Nanobody variants against methyltransferase type 11

The nanobody covers a patch of methyltransferase type 11 where an acidic loop lies beside strands bearing hydrophobic side chains. Structures are modelled, and every effect on binding described here comes from computation rather than experiment.

Target sequence (possibly one domain of the protein): MVEIFKTDISTEKEAKKVKRKLENLFPDYKINFDLEDCDNILRLENNYIDISLVISVLTEHKIEWLGD

Starting nanobody: QVQLQESGGGLVMTGGSLRLSCAVSGRTDDNWSDAWFRQAPGKEREFVSGMKVKYGLTYSADSVKDRFTISRDKTKNTVYLQMNSLKPEDTAVYYCAAGENVPFDYSRPVEAYKYWGQGTQVTVSS

Predicted starting complex, target first:
């Protein structure tokens, strides 16, 4: 399962910080940012992904789930 | 350098189906958005369905959401529009379009897409 999010996370420094936070909370998730995309894409991969929990732990950022 | 060519248009009865194809050439990466637009006589060109290619994300205008499906064959570099349950109001010239790094949202202005095909006519008769 792959889930795609639009974010306001636009710098490598902030992306690394958020990636580290998500890795600690979701150690089995494969987590990648694509900052070349104008939507500052966050890509998560795992057998199961808790969309609501991901959004809730990133409350200091604007995060929009694009997978429906 | 990027070139788009539509095919698959034609005359079809109300309730029928068509599949449009858009052959894409001249692209070296996948950070693209592909879309279908249509233009009926006397109307402005309007968004139909689109795709953020790299992620396979698709979206469609509300008027066609449950009837039209955009898809892509990566090996053939071809974008499709499957049109089902066609109505006379779907009669238009259909254009495929492409743009680099187009934001994902449902209000896609034509200005965001730099490359266009020549169009293919779809006519839905009663």
């Amino acid at each position: 399962m792959v889930e795609i999010f639009k974010t306001d996370i636009s710098t490598e420094k902030e992306a690394k910080k958020v990636k580290r936070k998500l890795e600690n909370l979701f150690p089995d998730y494969k987590i990648n940012f694509d900052l070349e995309d104008c939507d500052n894409i966050l890509r998560l991969e795992n057998n199961y992904i808790d969309i609501s929990l991901v959004i809730s732990v990133l409350t200091e950022h604007k995060i929009e789930w694009l997978g429906d | 350098q990027v070139q788009l060519q539509e095919s698959g248009g034609g005359l079809v009865m109300t309730g029928g189906s068509l599949r449009l194809s858009c052959a894409v050439s001249g692209r070296t990466d996948d950070n693209w958005s592909d879309a279908w637009f249509r233009q009926a006589p006397g109307k402005e060109r309007e968004f139909v369905s689109g795709m953020k290619v790299k992620y396979g994300l698709t979206y469609s205008a509300d008027s066609v959401k449950d009837r039209f499906t955009i898809s892509r064959d990566k090996t053939k570099n071809t974008v499709y529009l499957q049109m089902n349950s066609l109505k006379p109001e779907d009669t238009a010239v259909y254009y495929c379009a492409a743009g680099e790094n187009v934001p994902f949202d449902y209000s896609r202005p034509v200005e965001a897409y730099k490359y266009w095909g020549q169009g293919t006519q779809v006519t839905v008769s009663s």

Numbering is sequential along each chain. Replacements are always in the nanobody, and the residues they contact belong to the target. Each variant is compared with the parent, the best design so far. At the outset, Lys52 in CDR2 forms salt bridges with target Asp37 and Asp39, and Lys54 forms one with target Asp34.

1. Y55K/L57Y/F104W. In CDR2, Tyr55 packs against target Ile4, Asp34 and Ile41 and hydrogen-bonds to Asp34, while Leu57 rests on Ile4 and Leu66. Phe104 in CDR3 contacts Leu66 and makes a backbone hydrogen bond to Asp39. The variant is predicted to impair binding severely, and no reliable pose emerges. A charge beside two isoleucines and extra bulk around Leu66 are both plausible causes.

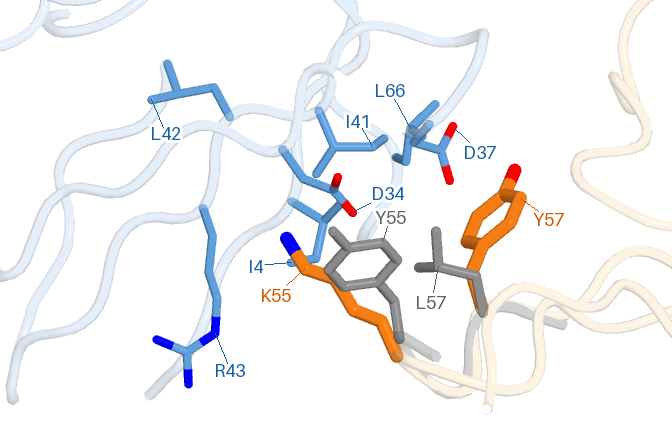
Y55K and L57Y overlaid on the parent's pose near target Ile4, Asp34, Ile41 and Leu66, with old side chains gray, new ones orange and target residues blue. Only one of the repeated predictions is pictured each time, with dashes for its possible hydrogen bonds; a bond that most other predictions lack is treated as absent in the text.

2. K52N/Y55F/N101M/F104N. Besides Lys52, Tyr55 and Phe104, this changes CDR3 Asn101, which hydrogen-bonds to the backbone of target Glu36 and Cys38 and lies against Asp37 and Cys38. The set is predicted to impair binding greatly. Its pose is uncertain, but asparagine cannot form the lysine's salt bridges, and methionine lacks the amide suited to the loop backbone. The starting design remains the parent.

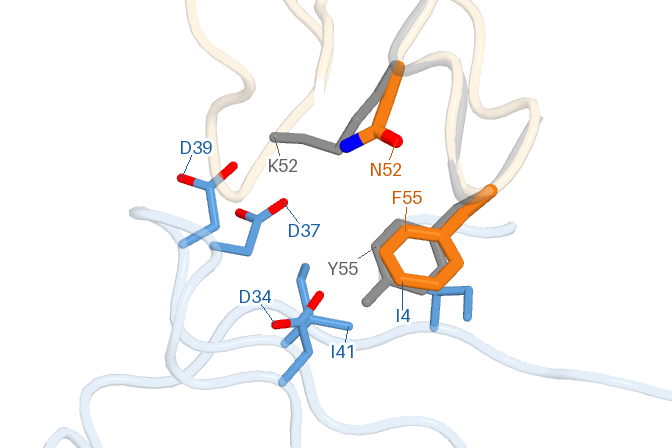
Y55F and K52N overlaid on the parent's pose near target Ile4, Asp34, Asp37, Asp39 and Ile41.

3. N31Y/F104Y. Asn31 in CDR1 only grazes target Glu36 and Asp37, and Phe104 sits on Leu66. The pair is predicted to improve binding and becomes the parent. Tyr31 hydrogen-bonds to Asp34 and packs along Asp34, Glu36 and Asp37, while Tyr104 keeps the phenylalanine's contacts. Nanobody Asp105 gains a salt bridge with target Lys6, though it also nears the like-charged Glu64. Fuller coverage of the loop and the new charge pair may both contribute.

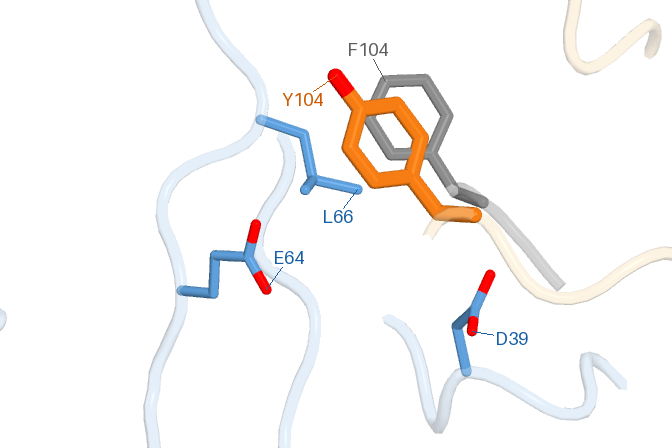
F104Y beside target Asp39, Glu64 and Leu66.

4. Y31R/Y55F/G56D/P109R. Both tyrosines hydrogen-bond to target Asp34, whereas Gly56 in CDR2 and Pro109 in CDR3 have no lasting target contact. Together these replacements are predicted to improve binding, and all are carried forward. Arg31 forms salt bridges with Asp34 and Glu36. Phe55 gives up the hydrogen bond but keeps its packing, Leu57 regains contact with Ile4, and Asp56 and Arg109 stay clear of the target. Charge pairing with the acidic loop is a likely contributor, though it is not isolated.

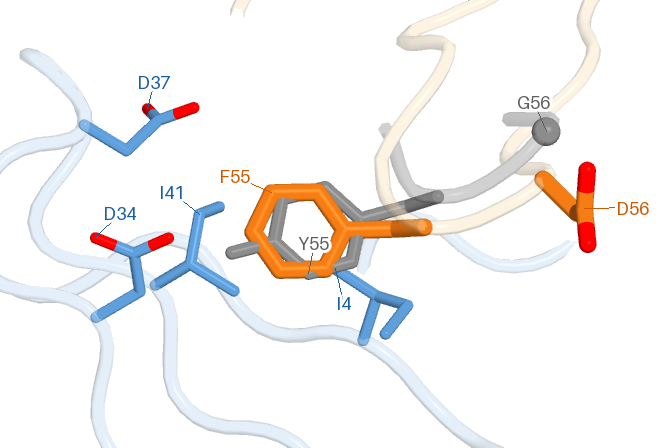
Y55F and G56D near target Ile4, Asp34, Asp37 and Ile41.

5. E100R/Y106S/E111D. None of these three CDR3 residues touches the target steadily. Changing them is predicted to improve binding, so this variant becomes the parent. The new side chains make no steady contacts either, leaving the gain unexplained by the interface. A more positive net charge might suit the acidic surface.

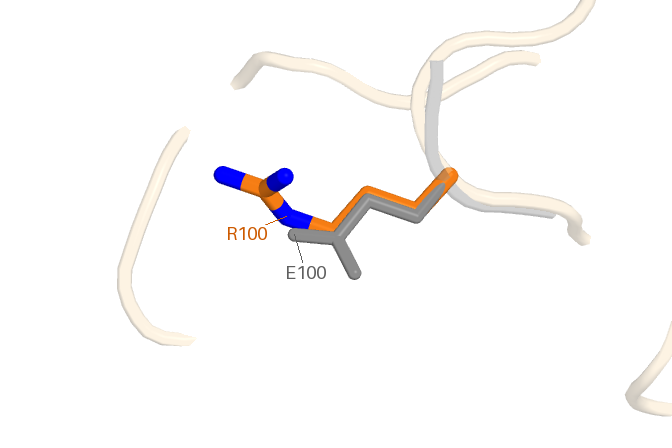
E100R, with no target residue close enough to draw.

6. R31N/F55Y/D56G/Y104F. Four positions return to their starting residues. Arg31 pairs with target Asp34 and Glu36, Phe55 covers Ile4, Asp34 and Ile41, Tyr104 covers Leu66, and Asp56 has no steady partner. The reversion is predicted to impair binding and is not kept. Tyr55 recovers its hydrogen bond and reaches Arg43, but Asn31 merely brushes the loop. Nanobody Leu57 loses Ile4, and Asn101 loses its bond to Glu36. The weaker hold on the acidic loop probably outweighs the added contacts.

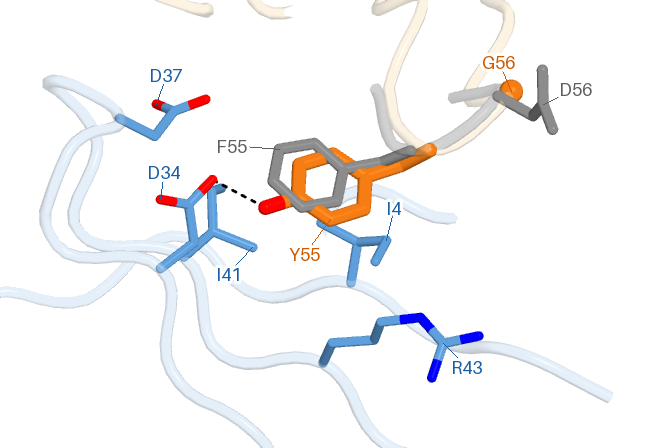
F55Y and D56G near target Ile4, Asp34, Asp37, Ile41 and Arg43.

7. F55V/D105A. Phe55 spans target Ile4 and Ile41, and Asp105 pairs with Lys6. These two replacements are predicted to impair binding sharply, with no dependable pose. Valine may be too short to cover both isoleucines, and alanine cannot make the salt bridge.

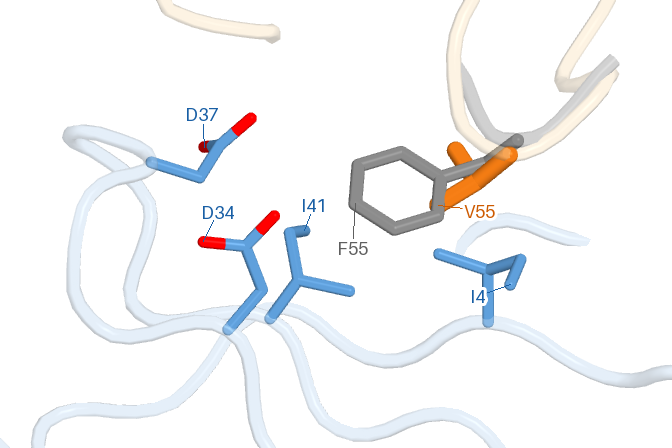
F55V overlaid on the parent's pose near target Ile4, Asp34, Asp37 and Ile41.

8. F55S/Y59F/Y104L/D105I. Phe55 and Tyr104 cover the target's hydrophobic residues, Asp105 engages Lys6, and Tyr59 in CDR2 lies outside the contact area. The combination is predicted to impair binding heavily. The model cannot place it with confidence, perhaps because two rings and a charge pair disappear at once.

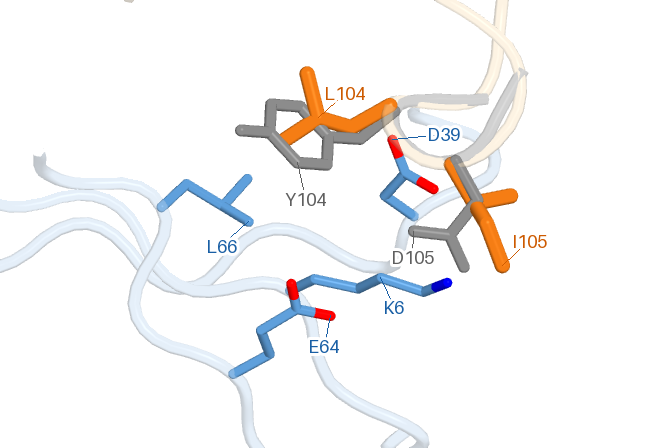
Y104L and D105I overlaid on the parent's pose near target Lys6, Asp39, Glu64 and Leu66.

9. L57F/V102L/Y104E/D105A. Leu57 and Tyr104 share target Leu66, Val102 in CDR3 skims Cys38 and Asp39, and Asp105 pairs with Lys6. This variant is predicted to impair binding by a wide margin and has no settled pose. Among several possible causes, Glu104 would bring a negative charge near Asp39 and Glu64 while covering Leu66 poorly.

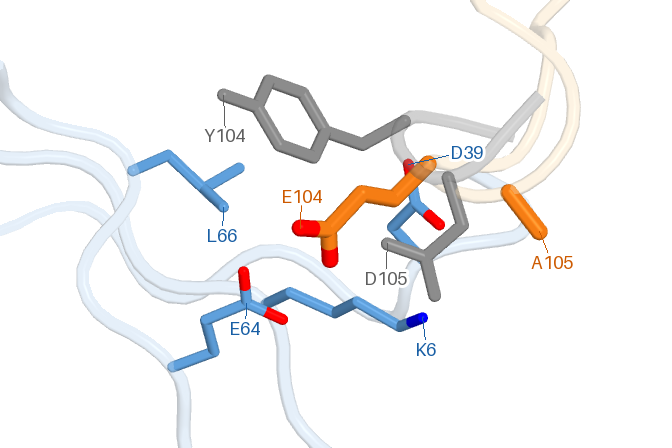
Y104E and D105A overlaid on the parent's pose near target Lys6, Asp39, Glu64 and Leu66.

10. F55Y/Y104G. Phe55 lies on target Ile4, Asp34 and Ile41, while Tyr104 meets Leu66 with its ring and Asp39 with its backbone. The pair is predicted to impair binding strongly. Tyr55 keeps the packing and adds a hydrogen bond to Asp34. Gly104 retains the backbone bond but loses Leu66. Since Tyr55 also appears in earlier parents, the missing ring at 104, perhaps with added loop flexibility, is the likelier cause.

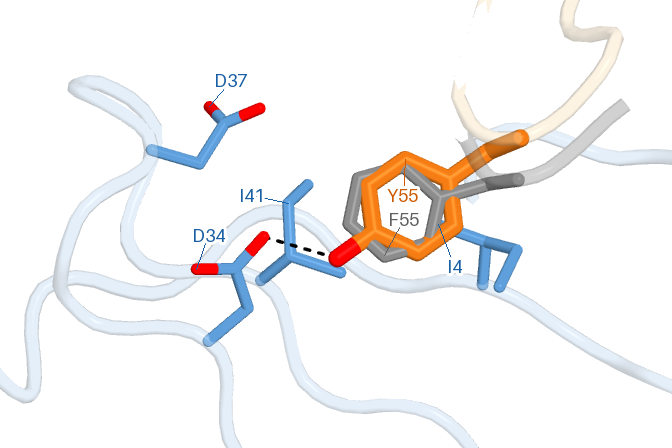
F55Y beside target Ile4, Asp34, Asp37 and Ile41.

11. L57D/T58S/V102A/Y104S. Leu57 contacts target Ile4 and Leu66, Tyr104 also covers Leu66, Val102 grazes the loop, and Thr58 in CDR2 has no regular partner. The replacements are predicted to impair binding greatly, and no trustworthy pose results. Small polar groups at 57 and 104 would probably leave Leu66 without hydrophobic cover.

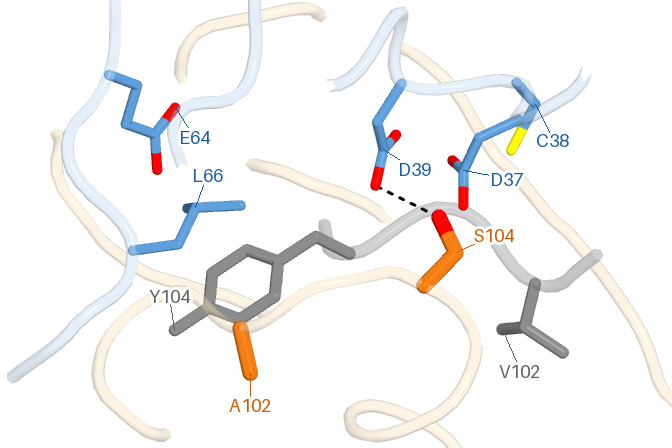
Y104S and V102A near target Asp37, Cys38, Asp39, Glu64 and Leu66.

12. R31N/F55Y/N101R/Y104F. Arg31 and Asn101 hold the target's acidic loop through its side chains and backbone, respectively, while Phe55 and Tyr104 supply packing. This set is predicted to impair binding severely. Asn31 loses steady contact, and Arg101 only brushes Glu36 and Cys38. Tyr55 and Phe104 keep their hydrophobic partners, but Leu57 loses Ile4. Variant 6 shares three of these replacements and suffers less, suggesting that positive charge at 101 cannot substitute for the backbone hydrogen bonds, although the two variants also differ at 56.

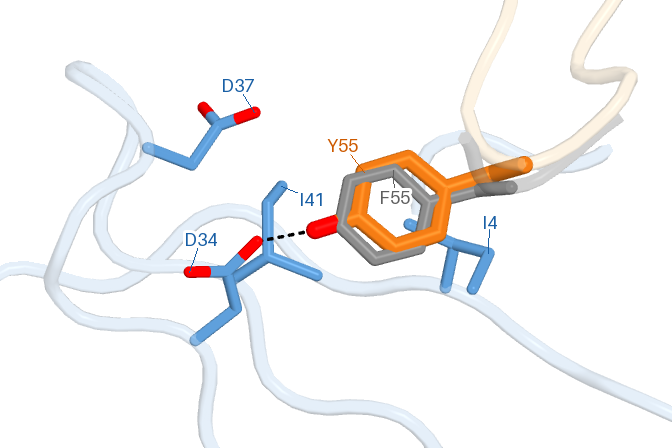
F55Y near target Ile4, Asp34, Asp37 and Ile41.

13. R31Y/F55Y/D56E/D105K. Arg31 pairs with target Asp34 and Glu36, Phe55 covers the isoleucines, Asp56 makes no steady contact, and Asp105 pairs with Lys6. Taken together, the changes are predicted to impair binding sharply. Both new tyrosines hydrogen-bond to Asp34, while Glu56 and Lys105 find no partner. The tyrosines coexist in variant 3, so the lost salt bridges at 31 and 105, and possible repulsion from Lys6, are the likelier explanation.

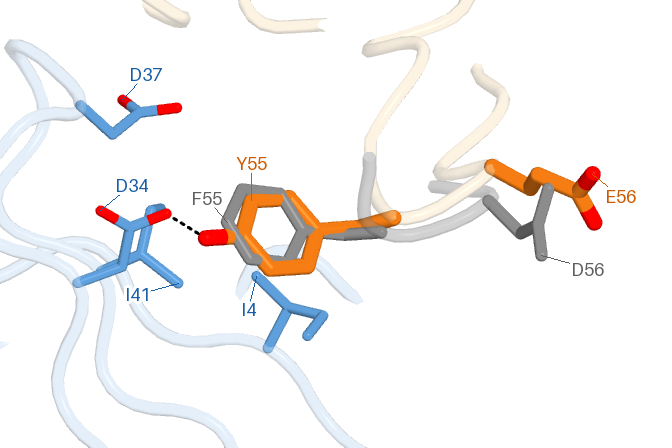
F55Y and D56E near target Ile4, Asp34, Asp37 and Ile41.

14. R31L/N101I/V102M. All three old residues face the target's acidic loop: Arg31 makes salt bridges, Asn101 bonds to its backbone, and Val102 touches it lightly. The trio is predicted to impair binding heavily, leaving the pose unresolved. Nonpolar side chains can supply neither the charge nor the hydrogen bonds that this loop appears to need.

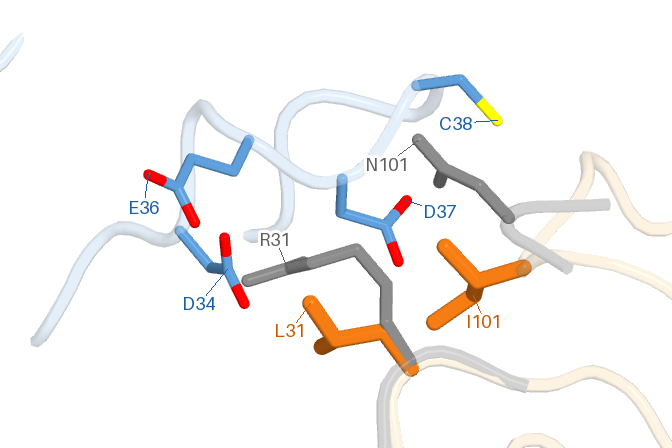
N101I and R31L overlaid on the parent's pose near target Asp34, Glu36, Asp37 and Cys38.

15. F55I/V102I/P103S/Y104F. Phe55 covers target Ile4 and Ile41. In CDR3, Val102 skims the loop, Pro103 rests on Cys38, and Tyr104 on Leu66. The variant is predicted to impair binding strongly and yields no convincing pose. Isoleucine may fit less well than a flat ring, and losing the proline may loosen CDR3.

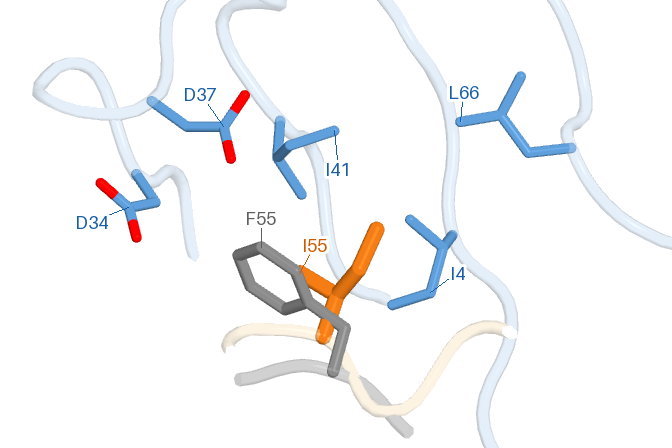
F55I overlaid on the parent's pose near target Ile4, Asp34, Asp37, Ile41 and Leu66.

16. F55L/V102F/Y104T/D105E. Phe55 contacts target Ile4, Asp34 and Ile41, Val102 grazes Cys38 and Asp39, Tyr104 covers Leu66, and Asp105 pairs with Lys6. These replacements are predicted to impair binding greatly. Leu55 keeps the isoleucines but loses Asp34, and Phe102 makes only slight contact with Cys38. Thr104 adds a hydrogen bond to Asp39 but gives up Leu66. Glu105 preserves the salt bridge, so reduced packing at 55 and 104 is the more probable cause.

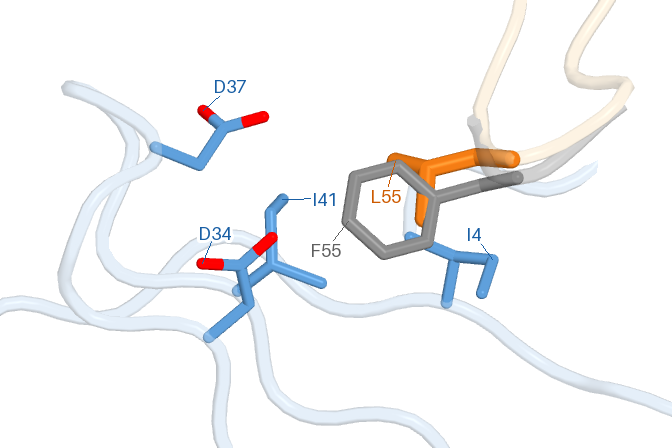
F55L beside target Ile4, Asp34, Asp37 and Ile41.

The best design overall is variant 5, which differs from the start by N31R/Y55F/G56D/E100R/F104Y/Y106S/P109R/E111D. It is predicted to improve binding greatly over the starting nanobody, and its interface is modelled with confidence.

Final nanobody: QVQLQESGGGLVMTGGSLRLSCAVSGRTDDRWSDAWFRQAPGKEREFVSGMKVKFDLTYSADSVKDRFTISRDKTKNTVYLQMNSLKPEDTAVYYCAAGRNVPYDSSRRVDAYKYWGQGTQVTVSS

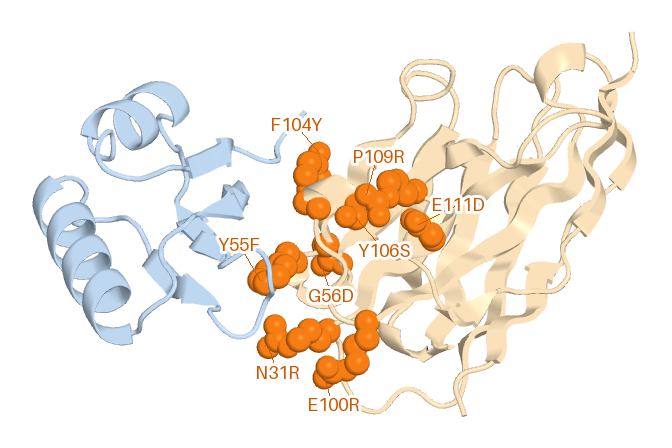
The final complex, with the target pale blue, the nanobody pale orange and side chains that differ from the start as orange spheres.

Every variant combines several replacements, so preferences at single positions are inferences. Against the target's acidic Asp34, Glu36, Asp37 and Asp39, the predictions favor positive side chains, supplied by nanobody Arg31, Lys52 and Lys54. They favor a compact amide at 101 for the loop backbone, Pro103 against target Cys38, and an acidic residue at 105 facing target Lys6.

Over target Ile4, Ile41 and Leu66, the predictions favor phenylalanine or tyrosine at nanobody positions 55 and 104, with leucine at 57. The ring at 55 appears to matter more than its hydroxyl. They argue against non-aromatic side chains at 55 or 104, nonpolar ones at 31 or 101, arginine at 101, and removing or reversing the charge at 105.